Engineer: What surface does this nanobody cover on its target, the DNA-directed RNA polymerase RBP11-like dimerisation domain-containing protein from Opisthokonta?

The target sequence is MTMNNDELREEFPRLKRVNEYQVSIGNEDHTLMNILRYSINKKCEDVEYCGYTIPHPSEQISLFNVQFRESYKQNSENVYAALIEGLEGVEMIGKRLLEEIENFNK

The starting nanobody is QVQLQESGGGLVQAGGSLRLSCAASGTDSIIIFMGWYRQAPGKERELVAGIRRFGTTDYADSVKSRFTISRDNAKNTVYLQMNSLKPEDTAVYYCAATLLYDLDYAYWGQGTQVTVSS

Predicted structure:
Amino acid sequence: MTMNNDELREEFPRLKRVNEYQVSIGNEDHTLMNILRYSINKKCEDVEYCGYTIPHPSEQISLFNVQFRESYKQNSENVYAALIEGLEGVEMIGKRLLEEIENFNK
Amino acid sequence: QVQLQESGGGLVQAGGSLRLSCAASGTDSIIIFMGWYRQAPGKERELVAGIRRFGTTDYADSVKSRFTISRDNAKNTVYLQMNSLKPEDTAVYYCAATLLYDLDYAYWGQGTQVTVSS
């Protein structure tokens, strides 16, 4: 028995605003949250605190927090911008390693 | 509508310095990236330096240690300090910006000429 294509679609967004410091991210756990936290803390000098929790591991929802220094407005849009910057940092880690592998015998 | 105003280009002798500025206006949206690209005649436009809203920077290998990008997020302005300039740095330098809600679209300035004579 095959399911209807509409039944296979994602029914809700994975990223939800919780408050001015925090978002929830569905279907993610320590794997992505740790490297994202690492990337933000290493790269984003203007982020004062970045951390996450998984309050109910069985529900596969991670809560991710970003707190900015006083010179930045603490709001969800800045949290989103920090998430984007952190994710691009993760991408750059991968790209750099690929370049090193490709240039290994050159 | 986002507009990027570049300034600071010109003619300089090799070994000299220039400082480029780019101010963004015409939007209330968060700018997540601003940077400088350059294009020499007959060549493709290439990234020179970029800076993200919270401080992450990226530089072309050819300009590392010589160029420094910085920003003033309150003014939506980025600066490129270009030191130890070489003739191969001669190009039109374009400011570019990306907005939070349109990650696949880049806004461009009109370009400013940098000419480095030997």

Analyst: Mainly a helix running from target Glu77 to Glu88, where glutamates flank small and hydrophobic side chains, plus neighbouring Cys44, Phe68 and Tyr72. Numbering is sequential along each chain, not by an antibody scheme. The structures, and each verdict on whether binding improves, weakens or holds, come from computation rather than measurement.

Engineer: What do L100I and Y105T do in the binder's CDR3?

Analyst: They are predicted to be harmless, with no clear gain. Ile100 touches target Glu77, Tyr80 and Ala81 just as its isomer leucine does, and neither residue at 105 keeps steady contact. The starting nanobody remains the working design.

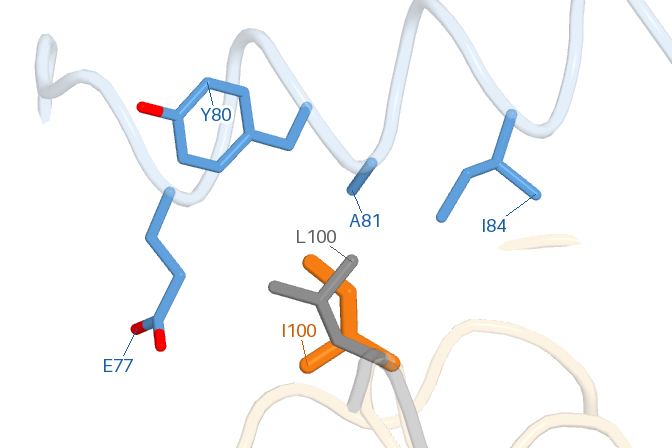
L100I beside target Glu77, Tyr80, Ala81 and Ile84, with the old side chain gray, the new orange and target residues blue. Here and below, any dashes link polar atoms that lie close in one sampled model; only those that persist from model to model count as bonds in the text.

Engineer: How about R53G and F54H in CDR2?

Analyst: That step is predicted to be very harmful, and no reliable bound structure emerges. Binder Arg53 hydrogen-bonds to target Asn78, while Phe54 nestles among target Cys44, Phe68, Ala81 and Ala82. Glycine removes one side chain and histidine makes the other more polar; either could matter.

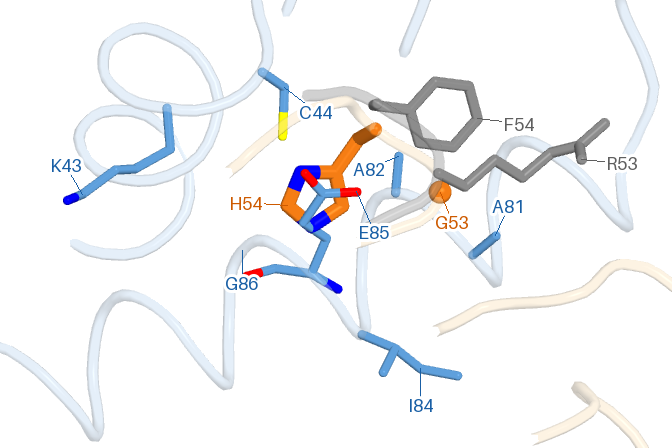
R53G and F54H overlaid on the earlier pose, near target Cys44, Ala81, Ala82 and Glu85.

Engineer: And F54R with L100K?

Analyst: These are predicted to be very harmful, leaving the binder's placement uncertain. Both put charges where hydrophobic side chains meet the target, and partly burying them probably costs more than nearby glutamates repay.

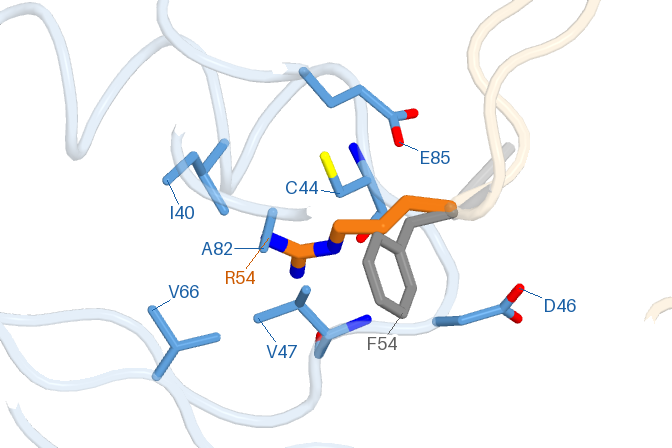
F54R overlaid on the earlier pose, near target Cys44, Asp46, Ala82 and Glu85.

Engineer: What follows from R53L and G55P?

Analyst: The prediction is very harmful, with no dependable pose. Leucine cannot make Arg53's side-chain hydrogen bond. Binder Gly55 bonds through its backbone to target Glu85, and proline, rigid and lacking an amide hydrogen, may disrupt that.

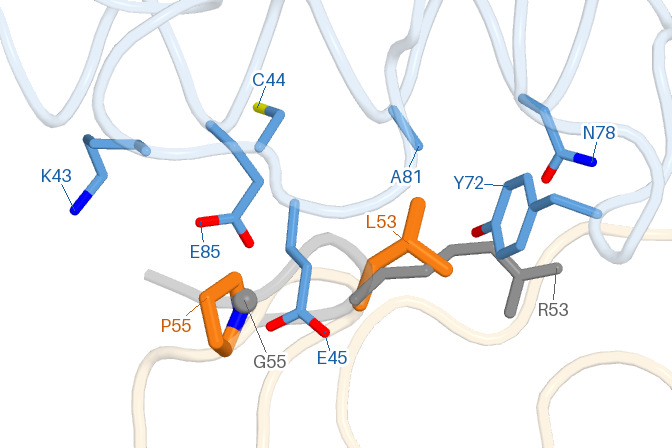
R53L and G55P near target Tyr72, Asn78 and Glu85.

Engineer: What about R53Q with Y101N?

Analyst: They are predicted to be harmful, though less severely, and the pose is again uncertain. Binder Tyr101 in CDR3 rests against target Glu77 and hydrogen-bonds to it. Both replacements are polar but shorter, so they may not reach their partners.

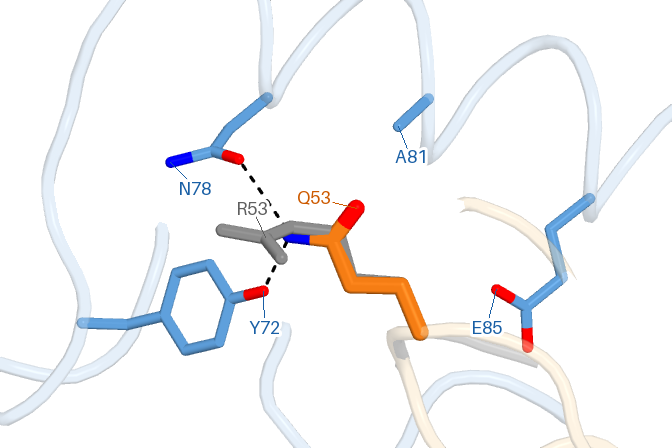
R53Q near target Tyr72, Asn78, Ala81 and Glu85.

Engineer: And R53Y with L100I?

Analyst: This pair is predicted to be helpful and becomes the working design. Binder Tyr53 keeps the hydrogen bond to target Asn78, lies against Asn78 and Ala81, and trades a backbone bond to Tyr72 for one to Glu85. Ile100 additionally reaches target Ile84. Binder Ile30 gains contacts with the helix, while Phe54 loses target Glu45 and Tyr72. A closer fit along the helix may explain the gain, though neither change is isolated.

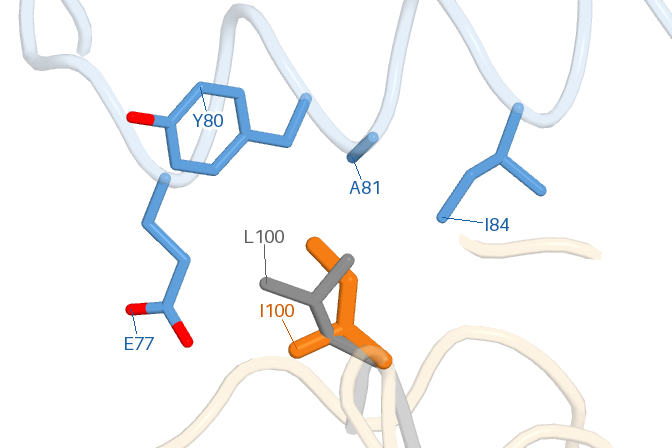
L100I against target Glu77, Tyr80, Ala81 and Ile84.

Engineer: What do R52K and D102E do?

Analyst: They are predicted to be helpful, and both carry forward. In CDR2, Lys52 keeps arginine's salt bridge to target Glu88 and its contact with Glu85. Position 102 in CDR3 has no steady partner either way. The contacts don't explain the gain.

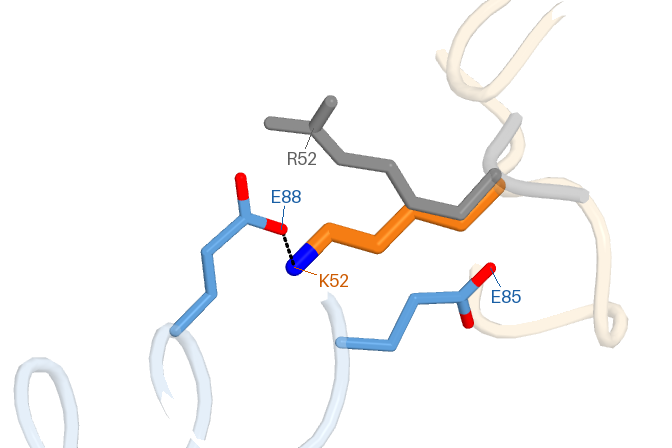
R52K beside target Glu85 and Glu88.

Engineer: How do K52R and I100L fare?

Analyst: Together they are predicted to be very harmful. The salt bridge survives, but Leu100 misses target Ile84, binder Tyr53 loses its Asn78 bond and Ala81 contact, and Ile30 loses its backbone bond to target Glu77. Similar side chains can apparently seat the loops differently.

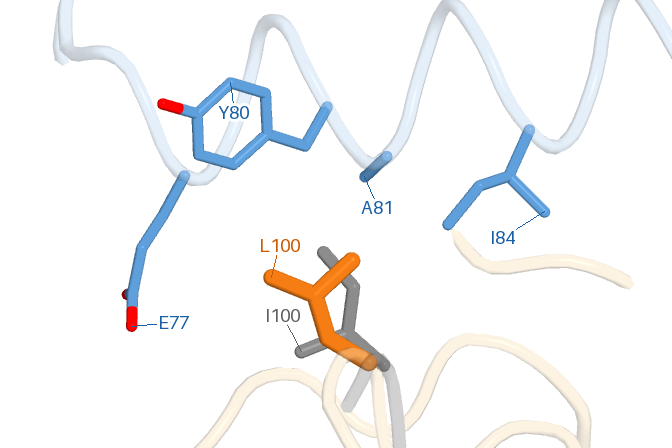
I100L beside target Glu77, Tyr80, Ala81 and Ile84.

Engineer: What about S29K and A106L?

Analyst: These are predicted to be helpful and join the working design. In CDR1, Ser29 only grazes target Glu77, whereas Lys29 lies against it, plausibly aided by opposite charge. Binder Tyr101 also regains its hydrogen bond to Glu77. Position 106 in CDR3 makes no steady contact, though an indirect contribution is possible.

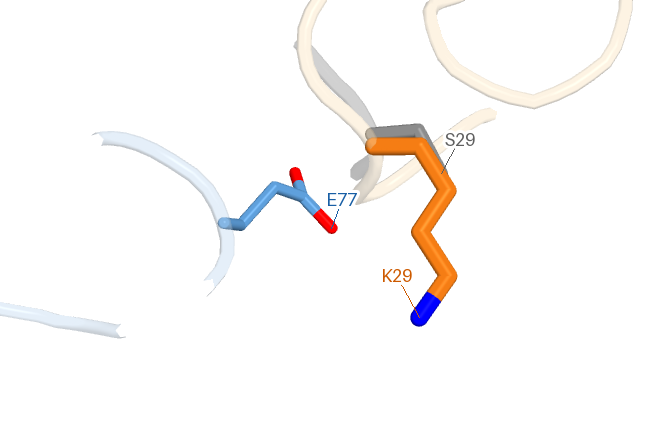
S29K beside target Glu77.

Engineer: And I30F with K52R?

Analyst: That combination is predicted to be very harmful and yields no trustworthy pose. Binder Ile30 in CDR1 fits against target Glu77, Asn78 and Ala81, where a ring may be too bulky. Arginine at 52 could also contribute.

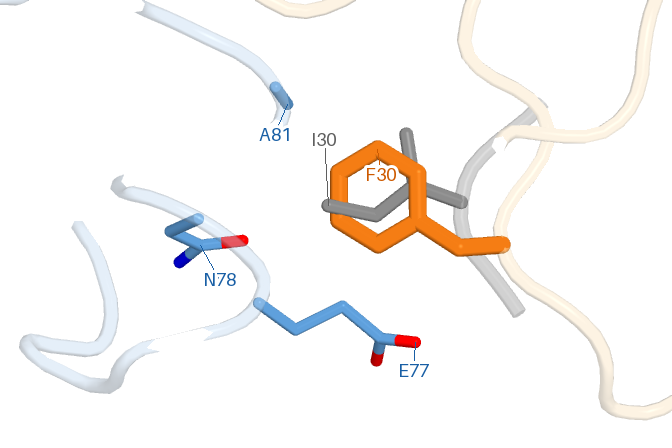
I30F near target Glu77, Asn78 and Ala81.

Engineer: What happens with I30V and Y53K?

Analyst: They are predicted to be very harmful. The smaller Val30 keeps target Glu77 but loses Asn78 and Ala81. Lys53 leaves those same two residues for target Tyr72, which probably weakens the hold on the helix.

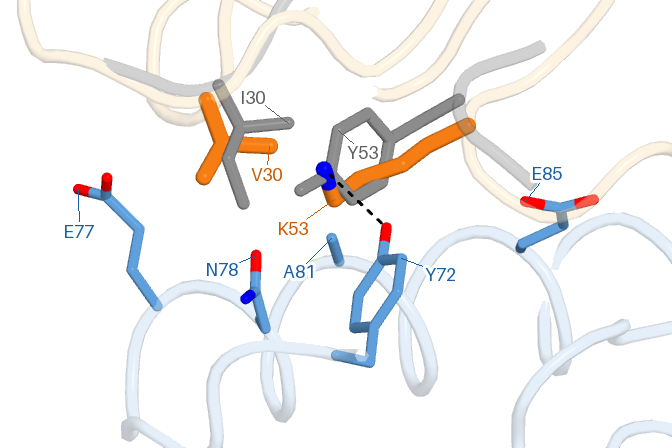
I30V and Y53K near target Tyr72, Glu77, Asn78 and Ala81.

Engineer: How about D28T and K52L?

Analyst: This step is predicted to be very harmful, without a credible pose. Binder Asp28 in CDR1 only brushes target Glu77, so the likelier cause is that leucine cannot form Lys52's salt bridge.

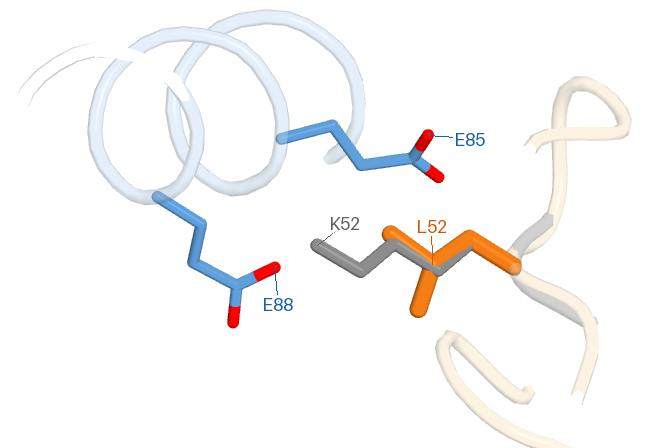
K52L overlaid on the earlier pose, near target Glu85 and Glu88.

Engineer: And F54L with I100V?

Analyst: The pair is predicted to be very harmful, and the binding geometry is unresolved. Both stay hydrophobic but shrink, perhaps leaving gaps against target Phe68 and Ala82 for the former, and Tyr80 and Ile84 for the latter.

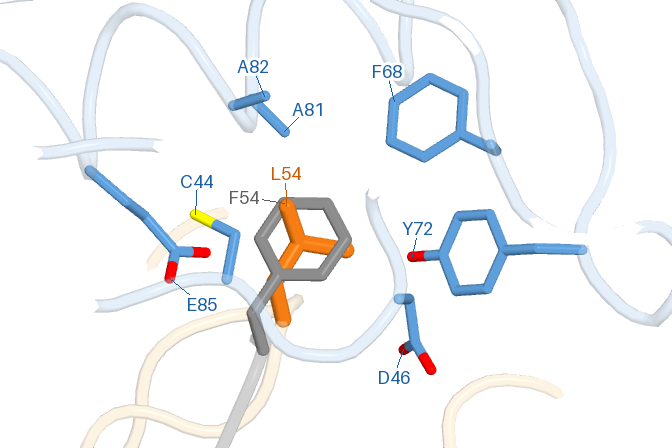
F54L near target Cys44, Phe68, Ala81 and Ala82.

Engineer: What do K52R and Y53R do?

Analyst: Restoring both arginines is predicted to be very harmful. They bond to target Glu88 and Asn78 respectively, but Arg53 leans on target Tyr72, and binder Ile30 and Ile32 both lose target Ala81. Extra backbone bonds from CDR2 apparently don't compensate.

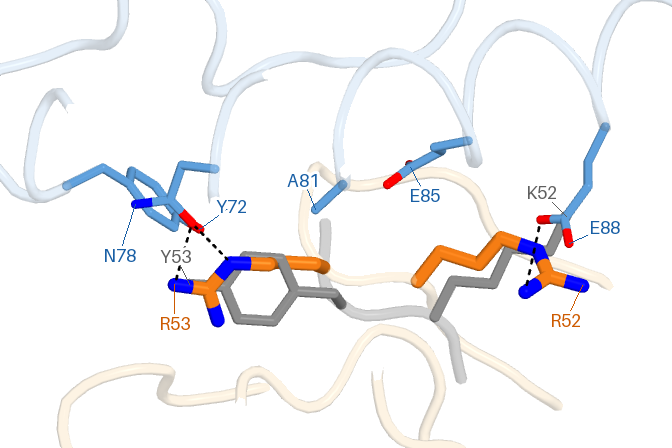
K52R and Y53R near target Tyr72, Asn78, Glu85 and Glu88.

Engineer: What about D28N and Y53L?

Analyst: They are predicted to be very harmful, with no reliable placement. Asparagine removes a charge at the interface's edge. Leucine lacks Tyr53's ring and hydroxyl for meeting target Asn78, probably the greater loss.

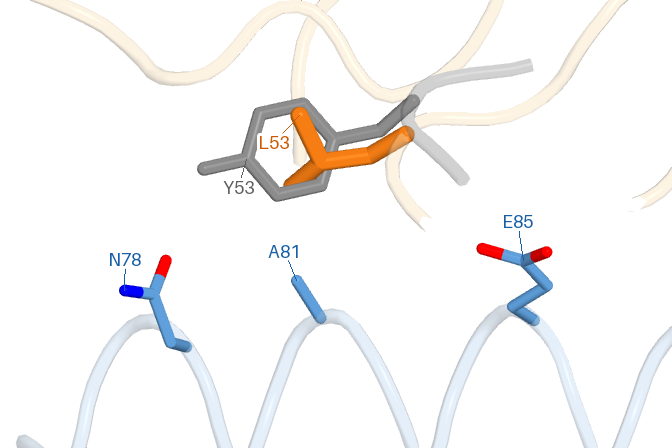
Y53L near target Asn78, Ala81 and Glu85.

Engineer: And K29L with K52G?

Analyst: The predicted effect is very harmful, and the pose is uncertain. Each removes a positive charge facing a target glutamate, Glu77 and Glu88 respectively, so lost attraction is a plausible cause.

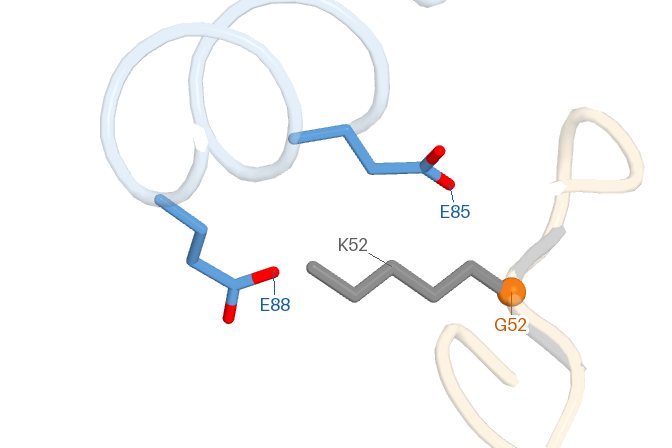
K52G overlaid on the earlier pose, near target Glu85 and Glu88.

Engineer: How do Y53L and F54Y fare?

Analyst: These are predicted to be very harmful, giving no convincing complex. Tyr54 would bring a hydroxyl into a largely nonpolar pocket, but every variant with Leu53 has fared poorly, so its own effect is unclear.

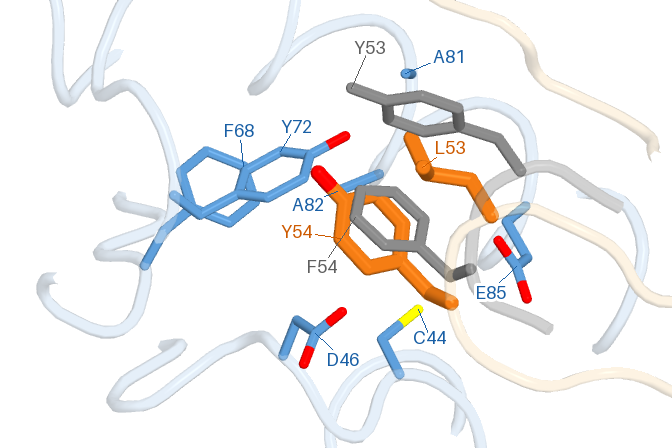
Y53L and F54Y near target Cys44, Phe68, Ala81 and Ala82.

Engineer: What about Y53T and L103Y?

Analyst: That step is predicted to be very harmful, with the pose in doubt. Threonine has a hydroxyl but little of tyrosine's reach toward target Asn78. In CDR3, binder Leu103 touches target Ile84, where tyrosine may crowd.

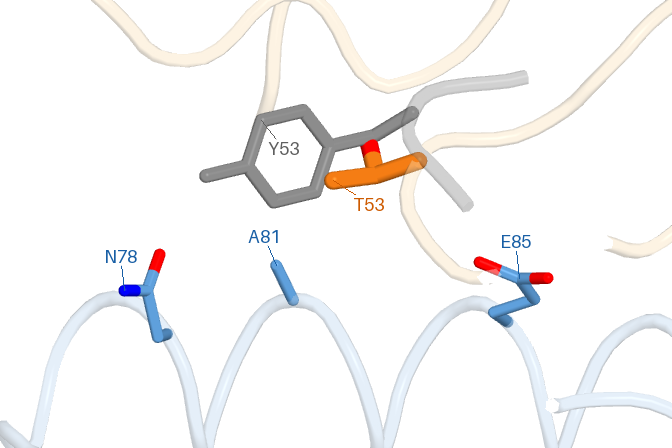
Y53T near target Asn78, Ala81 and Glu85.

Engineer: And I30S with Y53F?

Analyst: They are predicted to be very harmful. Ser30 adds a hydrogen bond to target Glu77 but gives up Asn78 and Ala81. Phe53 still touches those two and adds target Tyr72, yet loses its hydrogen bonds to Asn78 and Glu85. Either loss could be responsible.

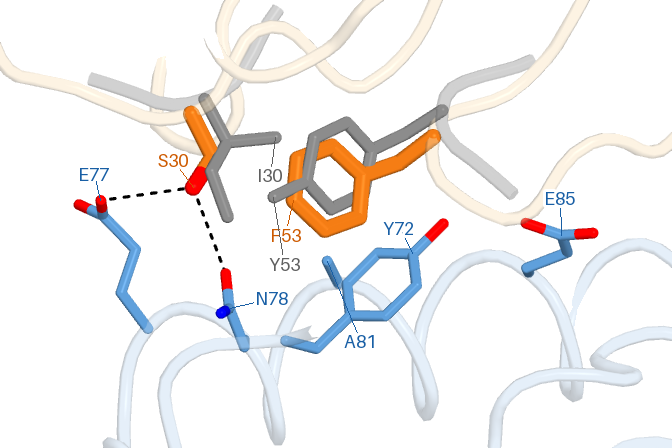
I30S and Y53F near target Tyr72, Glu77, Asn78 and Ala81.

Engineer: Which design comes out best?

Analyst: The one carrying S29K, R52K, R53Y, L100I, D102E and A106L. It is predicted to bind far better than the start, with moderate confidence in its interface.

Its sequence is QVQLQESGGGLVQAGGSLRLSCAASGTDKIIIFMGWYRQAPGKERELVAGIKYFGTTDYADSVKSRFTISRDNAKNTVYLQMNSLKPEDTAVYYCAATLIYELDYLYWGQGTQVTVSS

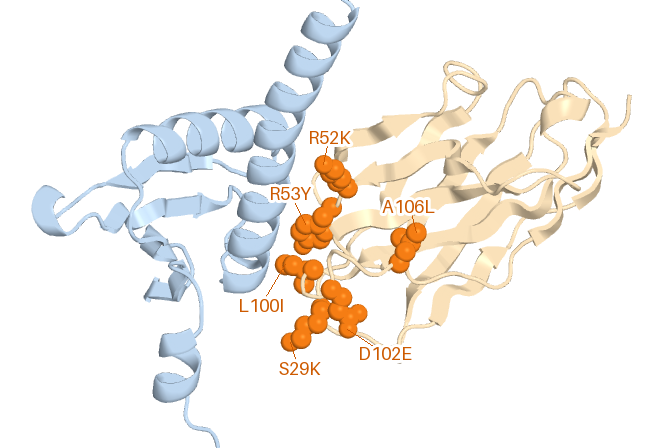
The final complex, with the target pale blue, the binder pale orange and changed side chains as orange spheres.

Engineer: So what does this target want?

Analyst: The predictions favor a close hydrophobic fit around target Ala81 and Ile84, supplied by binder Ile30, Ile32, Ile100 and Leu103, with Phe54 in the pocket by target Cys44, Phe68 and Ala82. At binder position 53 they favor tyrosine, which combines packing with a hydrogen bond to target Asn78. At the acidic ends, binder Lys29 and Tyr101 meet target Glu77, and Lys52 pairs with target Glu88.

They disfavor charging or shrinking the hydrophobic contacts, enlarging Ile30, replacing Tyr53, putting proline at 55, and swapping Lys52, even for arginine. Because the changes come in pairs, these single-position preferences remain inferences.